# A helical minibinder on a cadmium- and lead-responsive regulator

The surface that this binder covers is mostly helical and rich in acidic side chains, with small nonpolar patches among them. It belongs to a Cd(II)/Pb(II)-responsive transcriptional regulator from Synechococcaceae, and a 71-residue minibinder lies against it with two helices. All structures and binding effects described here are computed predictions, not laboratory measurements.

Target sequence: MQIGELARATGVKIETIRYYEREHLLPVPQRTDGNYRLYSLQHVEQLRFIRFCRSLDMSLEEVRVLIGARDAPAGSCRTVNALLDEKMAEVDARVDELRQLQHQLRNLRGLCPQSDEVKTCGILVELTRSARSNKAQI

Starting binder sequence: SAFRERANALLLRTMRKMLGWMRQALARGNPQFFQYFQRVFERAAEAYEGDSPELREIKRQFAEIVRAAAQ

Co-folded model of the target and the binder:
């Protein structure tokens, strides 16, 4: 198939397919007599694999290692597990930070009634006090 | 091999990131996240094949932060 069909079949933009070729993330396509690239089912499967790994927030360098581990002989599972463990730890840390932020915002919102008057608002008093407590860190 | 060299480079990056997060967890007094990142470091170190000056240095830093956490 030509690159336009490959892009439609995989949902990957043509520019991205060409970038992955330059990065050696795809098999080298065959050429026609007209010197057009001829892509195969193997290219479809590889692009779907890359797209899925990217949807899990993996970098292209991480994807490159996963491709190498998939194609390598035995002994690659520890590397794959370590990369997934890092990704899971990153996600868990982000979730915890967001939960802490949510808690802080809910507490702050509870300090002030819904009013257009903010001169004596408990939120502004608490923000001013907290900013003073953090001043020494700068 | 080329694959092993790339894998080792990513595993070192993992170990460096976990050290940074272990330091932050220690500074914040969060032992649950400290231990979590410590386990991730240890698995990455076990997956590293061979030895290198970079690996020895990062393991030295790991031992230092673990000792500091134990007081």
């Amino acid at each position: 198939m030509q690159i336009g069909e490959l892009a439609r079949a995989t949902g990957v933009k043509i520019e991205t397919i060409r970038y992955y070729e330059r990065e050696h993330l795809l098999p080298v396509p065959q050429r026609t007599d007209g010197n057009y690239r001829l892509y195969s089912l193997q290219h479809v499967e590889q692009l779907r694999f890359i797209r899925f790994c990217r949807s899990l927030d993996m970098s292209l360098e991480e994807v490159r290692v996963l491709i190498g581990a998939r194609d390598a002989p035995a002994g690659s599972c520890r590397t794959v597990n370590a990369l997934l463990d890092e990704k899971m730890a990153e996600v868990d840390a982000r979730v915890d930070e967001l939960r802490q932020l949510q808690h802080q915002l809910r507490n702050l919102r509870g300090l002030c009634p819904q009013s257009d008057e903010v001169k004596t608002c408990g939120i502004l008093v608490e923000l001013t006090r907290s900013a003073r407590s953090n001043k020494a860190q700068i | 091999s080329a694959f092993r060299e790339r894998a080792n480079a990513l595993l070192l990056r993992t170990m460096r990131k976990m050290l940074g997060w272990m330091r932050q967890a220690l500074a914040r007094g969060n032992p649950q996240f400290f231990q979590y990142f410590q386990r991730v470091f240890e698995r990455a170190a076990e997956a590293y094949e061979g030895d290198s000056p970079e690996l020895r240095e990062i393991k030295r830093q790991f031992a230092e932060i673990v000792r500091a956490a134990a007081q």

The target's side of the interface runs from Glu61 to Glu97, and every binder residue discussed falls between positions 3 and 47. Each mutant is made from the best design so far and compared with it.

## The centre of the interface

Together, p.Leu11Phe and p.Ala44Val likely make the binder much looser than the starting design. Binder Leu11 only grazes target Thr79 and Ala82, Ala44 hardly reaches Ala82, and the mutant finds no reliable binding position. Enlarging both side chains may crowd this spot, though neither can be blamed alone.

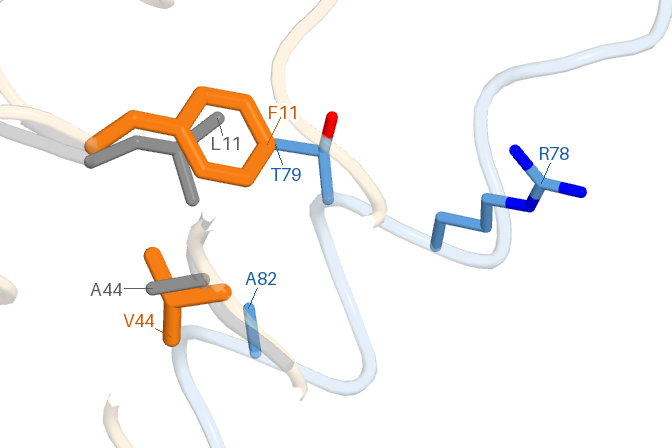
The p.Leu11Phe and p.Ala44Val mutant is laid onto the earlier pose near target Arg78, Thr79 and Ala82, with old side chains gray, new ones orange and target residues blue. Here and below, any dashes link polar atoms that lie close in one sampled model; the description keeps to bonds found in a majority of the models.

The substitution p.Thr14Tyr is flagged for a possible large loss of affinity. Binder Thr14 rests against target Glu86 and hydrogen-bonds to it, whereas the tyrosine mutant cannot be placed with confidence. A long aromatic side chain is probably too big for the site.

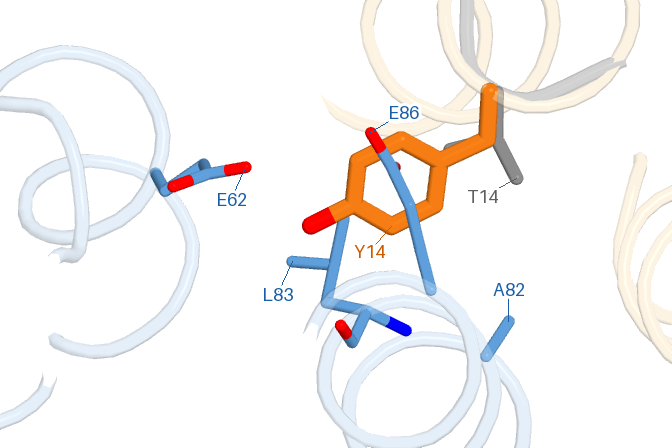
The p.Thr14Tyr mutant is laid onto the earlier pose beside target Glu62, Ala82, Leu83 and Glu86.

Set against the starting design, p.Leu11Met is predicted to bind better. Where leucine made only glancing contact, methionine settles onto target Ala82. Its flexible, unbranched chain plausibly reaches this small nonpolar surface without crowding it. This mutant becomes the best design so far.

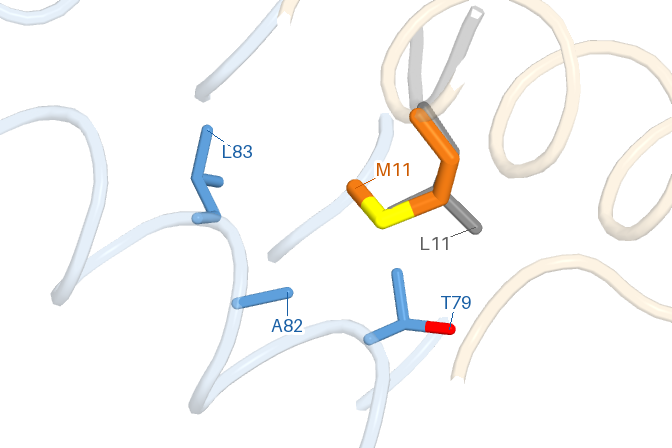
The p.Leu11Met substitution is shown with target Thr79, Ala82 and Leu83.

## Helix 2 opposite the target's aspartates

The substitution p.Tyr36Trp likely makes the binder far looser than the best design so far. Binder Tyr36 lies over target Ala89 and Asp92 and hydrogen-bonds to the aspartate. With tryptophan, no dependable complex emerges, perhaps because the wider ring fits poorly and cannot offer a polar group in the same place.

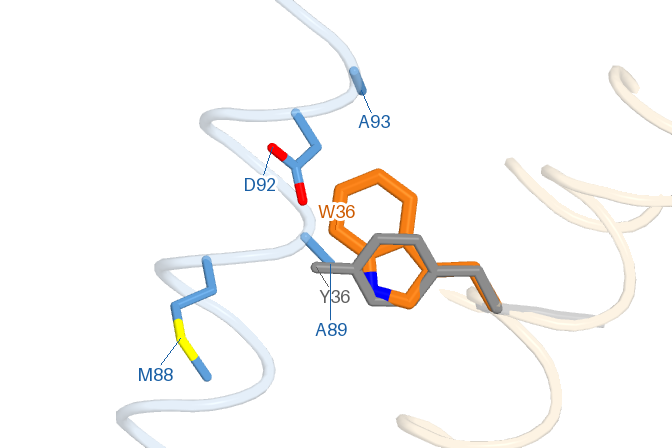
The p.Tyr36Trp mutant is laid onto the earlier pose near target Met88, Ala89, Asp92 and Ala93.

For p.Phe33Leu, the prediction flags a loss of affinity. Binder Phe33 spans target Asp92 and Asp96, but leucine reaches only Asp96, which suggests that the breadth of the ring matters. Binder Arg28 gains a salt bridge to Asp96, while Leu10 loses its packing against target Glu61 and Arg13 its packing against Glu62.

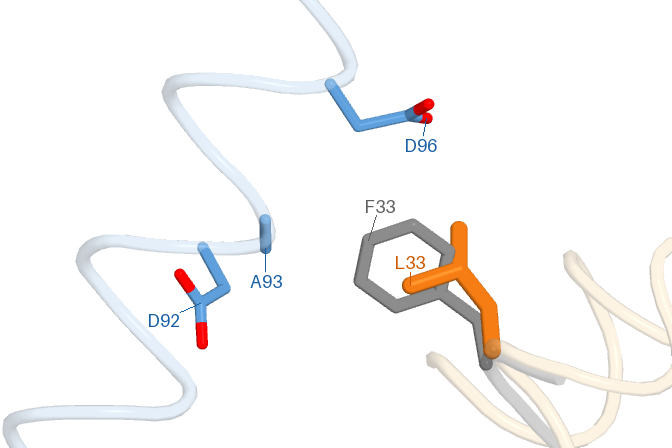
The p.Phe33Leu substitution is shown with target Asp92, Ala93 and Asp96.

The mutant carrying p.Phe33Ala and p.Tyr36His compares far worse in predicted binding. The original rings cover target Ala89, Asp92 and Asp96, and the mutant has no well-defined placement. Shrinking both probably strips too much surface from this end of the interface.

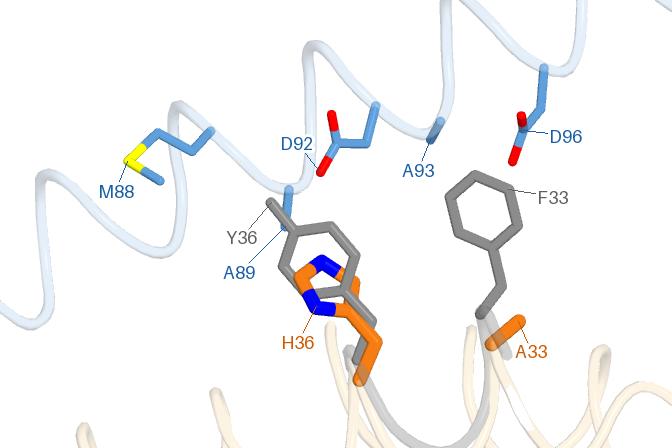
The p.Phe33Ala and p.Tyr36His substitutions are shown with target Ala89, Asp92, Ala93 and Asp96.

## The two ends of the patch

Combining p.Ala7Glu with p.Trp21Tyr likely loosens binding greatly. Binder Ala7 scarcely meets target Val65 and Thr79, while glutamate packs against Thr79 and hydrogen-bonds to it. Tryptophan covers target Ala89, Glu90 and Ala93, but tyrosine keeps only Ala93. Binder Arg28 gains a bridge to target Asp96, and Arg13 stops packing against Glu62. Lost coverage, or an added acid facing an acidic surface, may outweigh the new bonds.

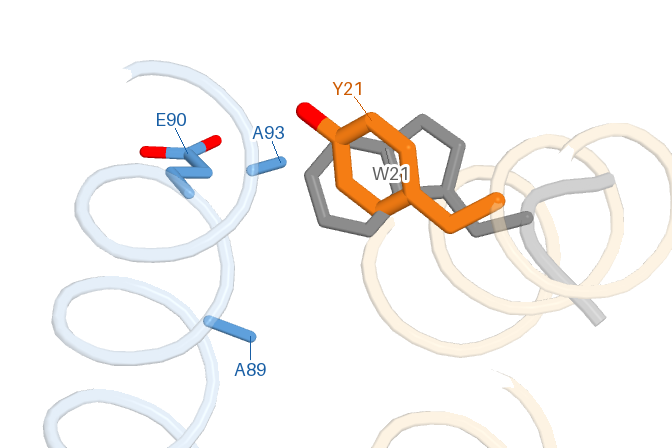
The p.Trp21Tyr substitution is shown with target Ala89, Glu90 and Ala93.

The pair p.Arg6Asp and p.Glu46Met raises a flag for a steep predicted drop in affinity. Binder Arg6 leans on target Arg64 despite their like charges, and Glu46 just brushes target Arg78. Aspartate would remove that repulsion, yet the mutant has no trustworthy pose. The contacts do not show why.

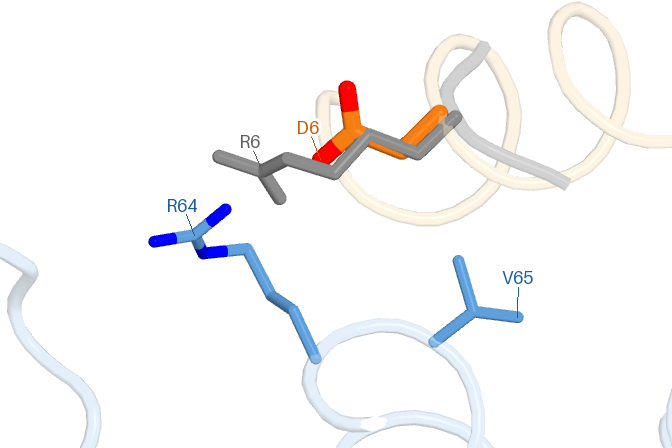
The p.Arg6Asp substitution is shown with target Arg64 and Val65.

Measured against the same reference in the model, p.Trp21Phe with p.Ala47Gln is predicted to bind far worse. Binder Trp21 covers target Ala89, Glu90 and Ala93, and Ala47 sits against target Arg78, but the mutant cannot be positioned reliably. Either the smaller ring or the longer side chain beside Arg78 could be responsible.

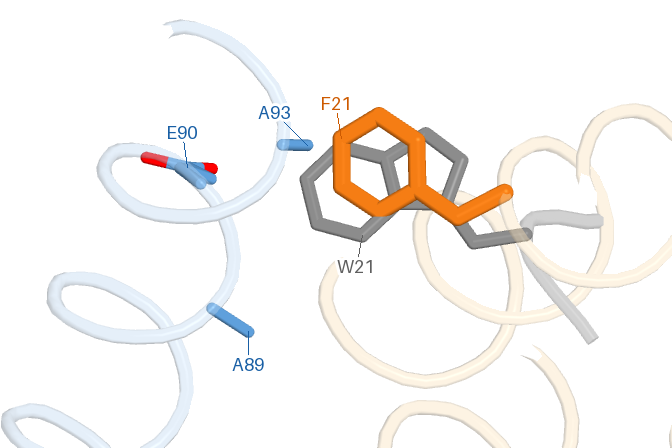
The p.Trp21Phe substitution is shown with target Ala89, Glu90 and Ala93.

Together, p.Trp21Arg and p.Pro31Thr likely make a tighter binder. Arginine gives up tryptophan's packing on target Ala89 and Glu90, keeps Ala93, and forms salt bridges with Glu90 and Glu97. Binder Phe37 also gains contact with Ala93, while position 31 has no lasting target contact before or after. Charge pairing is the natural explanation, although replacing proline could also affect helix 2. Both substitutions join Met11 in the best design so far.

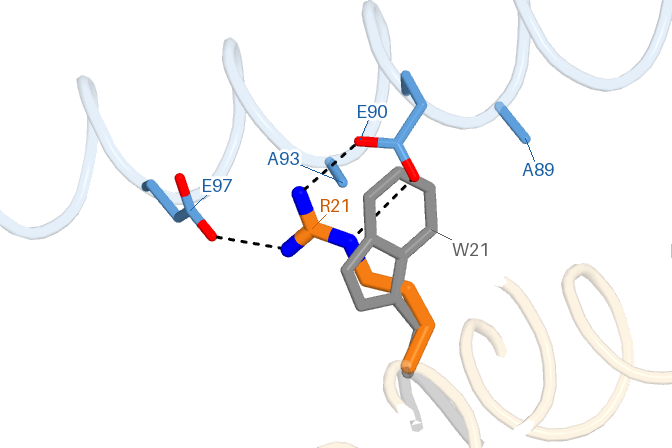
The p.Trp21Arg substitution is shown with target Ala89, Glu90, Ala93 and Glu97.

A possible large affinity loss is flagged for p.Leu10Gly with p.Phe33Tyr. Binder Leu10 nestles against target Glu62 and Val65, and Phe33 against Asp92 and Asp96; the mutant yields no convincing complex. Glycine removes a side chain and tends to destabilize helices, but its effect cannot be separated from that of the added hydroxyl.

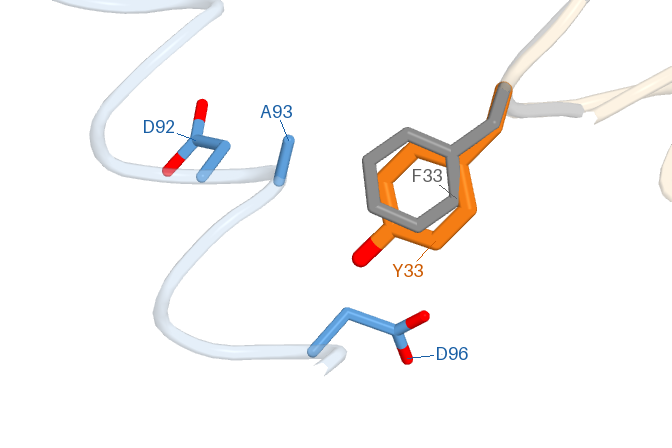
The p.Phe33Tyr substitution is shown with the mutant laid onto the earlier pose near target Asp92, Ala93 and Asp96.

## The start of helix 1 and its partners

Compared with the best design so far, p.Phe3Val with p.Arg13Ile is predicted to bind worse. Binder Phe3 covers target Val65, Gly68 and Ala69, and Arg13 forms salt bridges with target Glu62 and Glu86. Neither replacement keeps a steady contact. Binder Thr14 also loses its hydrogen bond to Glu86, and a new bridge from Arg6 to target Glu61 apparently does not compensate.

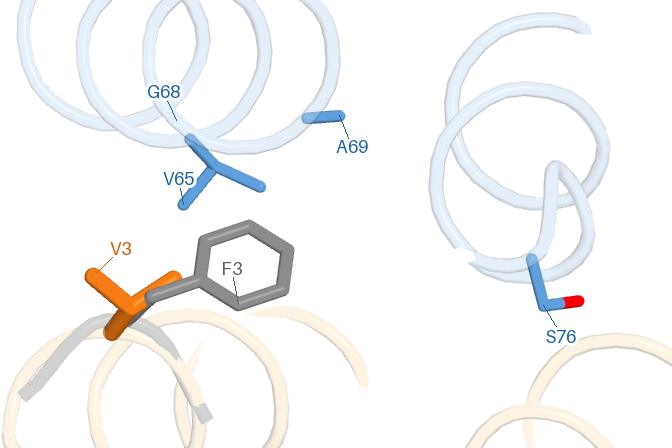
The p.Phe3Val substitution is shown with target Val65, Gly68, Ala69 and Ser76.

The combination of p.Arg13Asp and p.Phe33His likely leaves the binder much looser. Aspartate forfeits arginine's bridges to target Glu62 and Glu86 and may be repelled by them. Histidine touches and hydrogen-bonds to target Asp96 but loses phenylalanine's contact with Asp92, and binder Phe37 slips off target Ala93.

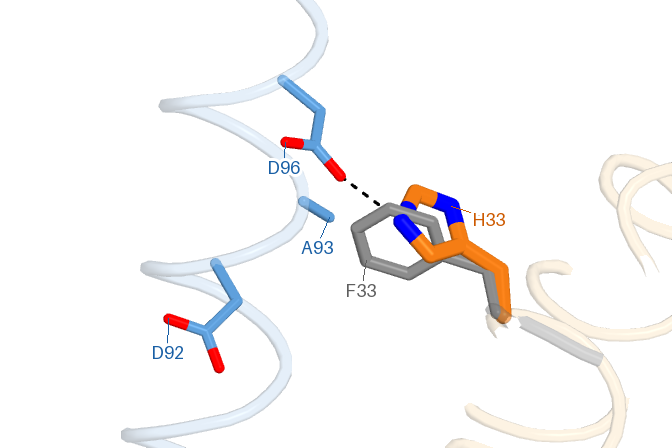
The p.Phe33His substitution is shown with target Asp92, Ala93 and Asp96.

For p.Arg6Ile with p.Glu46Ala, the model flags a large loss of affinity. Isoleucine trades the like-charge contact with target Arg64 for packing on Val65. Position 46 remains at the fringe of target Arg78, and binder Arg13 no longer packs against target Glu62. These modest shifts do not account for so large a predicted effect.

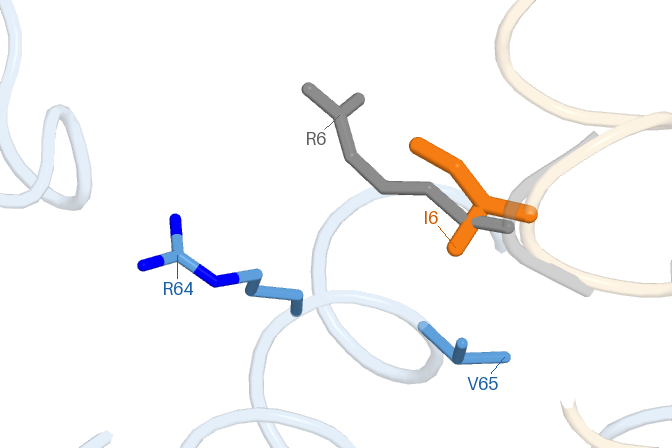
The p.Arg6Ile substitution is shown with target Arg64 and Val65.

In the next comparison, p.Ala7Pro with p.Glu46Met is predicted to bind far worse. Proline presses on target Val65, which alanine only skimmed, and position 46 still hardly reaches target Arg78. Binder Arg6 gains a bridge to target Glu61, but Phe3 loses Val65, Gly68 and Ala69. Proline may distort the start of helix 1 and dislodge that ring.

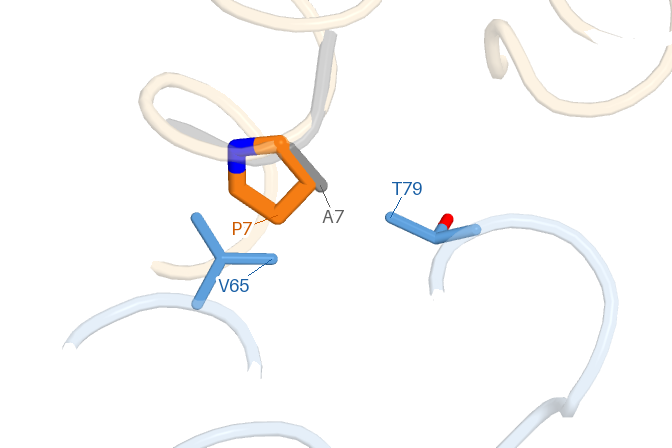
The p.Ala7Pro substitution is shown with target Val65 and Thr79.

## Around target Glu86 and Asp92

Together, p.Thr14Ile and p.Tyr36Lys likely make the binder tighter. Isoleucine loses threonine's hydrogen bond to target Glu86 but keeps the packing and extends it to Leu83. Lysine, like tyrosine, lies across target Ala89 and Asp92, and replaces the hydrogen bond to Asp92 with a salt bridge.

Elsewhere, binder Met11 gains target Thr79 and Phe33 gains Ala93, while Arg21 leaves Ala93 and Arg13 shifts its bridge from Glu62 to Glu61. Better nonpolar packing and charge pairing may both contribute, but neither substitution is isolated. Both are kept.

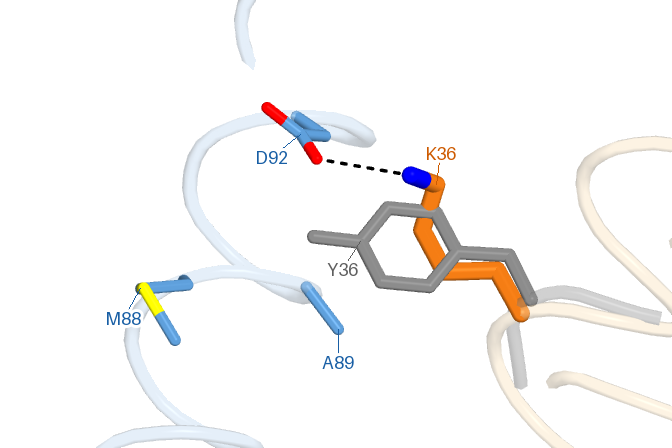
The p.Tyr36Lys substitution is shown with target Met88, Ala89 and Asp92.

## The whole interface

The best design overall carries p.Leu11Met, p.Thr14Ile, p.Trp21Arg, p.Pro31Thr and p.Tyr36Lys. It is predicted to bind far better than the starting design, with a confidently modelled interface.

Final binder sequence: SAFRERANALMLRIMRKMLGRMRQALARGNTQFFQKFQRVFERAAEAYEGDSPELREIKRQFAEIVRAAAQ

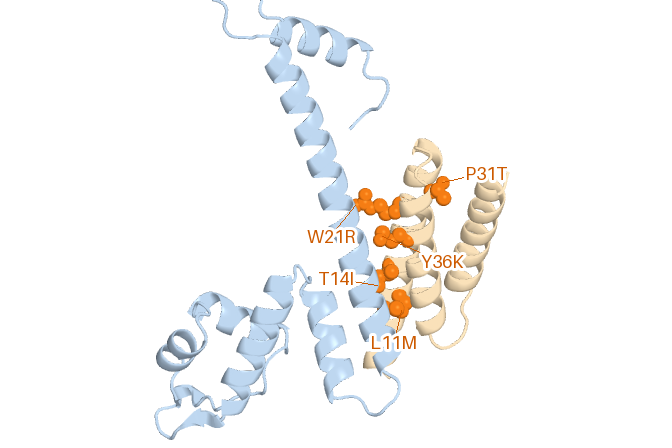
The final complex is shown with the target pale blue, the binder pale orange and the side chains that differ from the start as orange spheres.

The predictions favor a binder that covers the target's small nonpolar patches and meets its acids with long, positive side chains. Binder Phe3 covers the patch around target Val65, Gly68 and Ala69, while Leu10, Met11 and Ile14 supply aliphatic packing across Val65, Thr79, Ala82 and Leu83. On helix 2, Phe33 spreads over target Asp92, Ala93 and Asp96, flanked by Phe37 on Ala89, with Val40 and Ala47 resting on Asp85 and Arg78.

Among the charges, binder Arg13 pairs with target Glu61, Lys17 with Glu86, Arg21 with Glu90 and Glu97, Lys36 with Asp92, and Arg43 with Asp85.

The predictions disfavor tyrosine at binder position 14, tryptophan at 36 and leucine at 33. On the less certain evidence of paired substitutions, they also discourage glycine or proline in helix 1, new acids on its binding face, shrinking Phe3, replacing Arg6 or Arg13, and enlarging positions 11 and 44 together.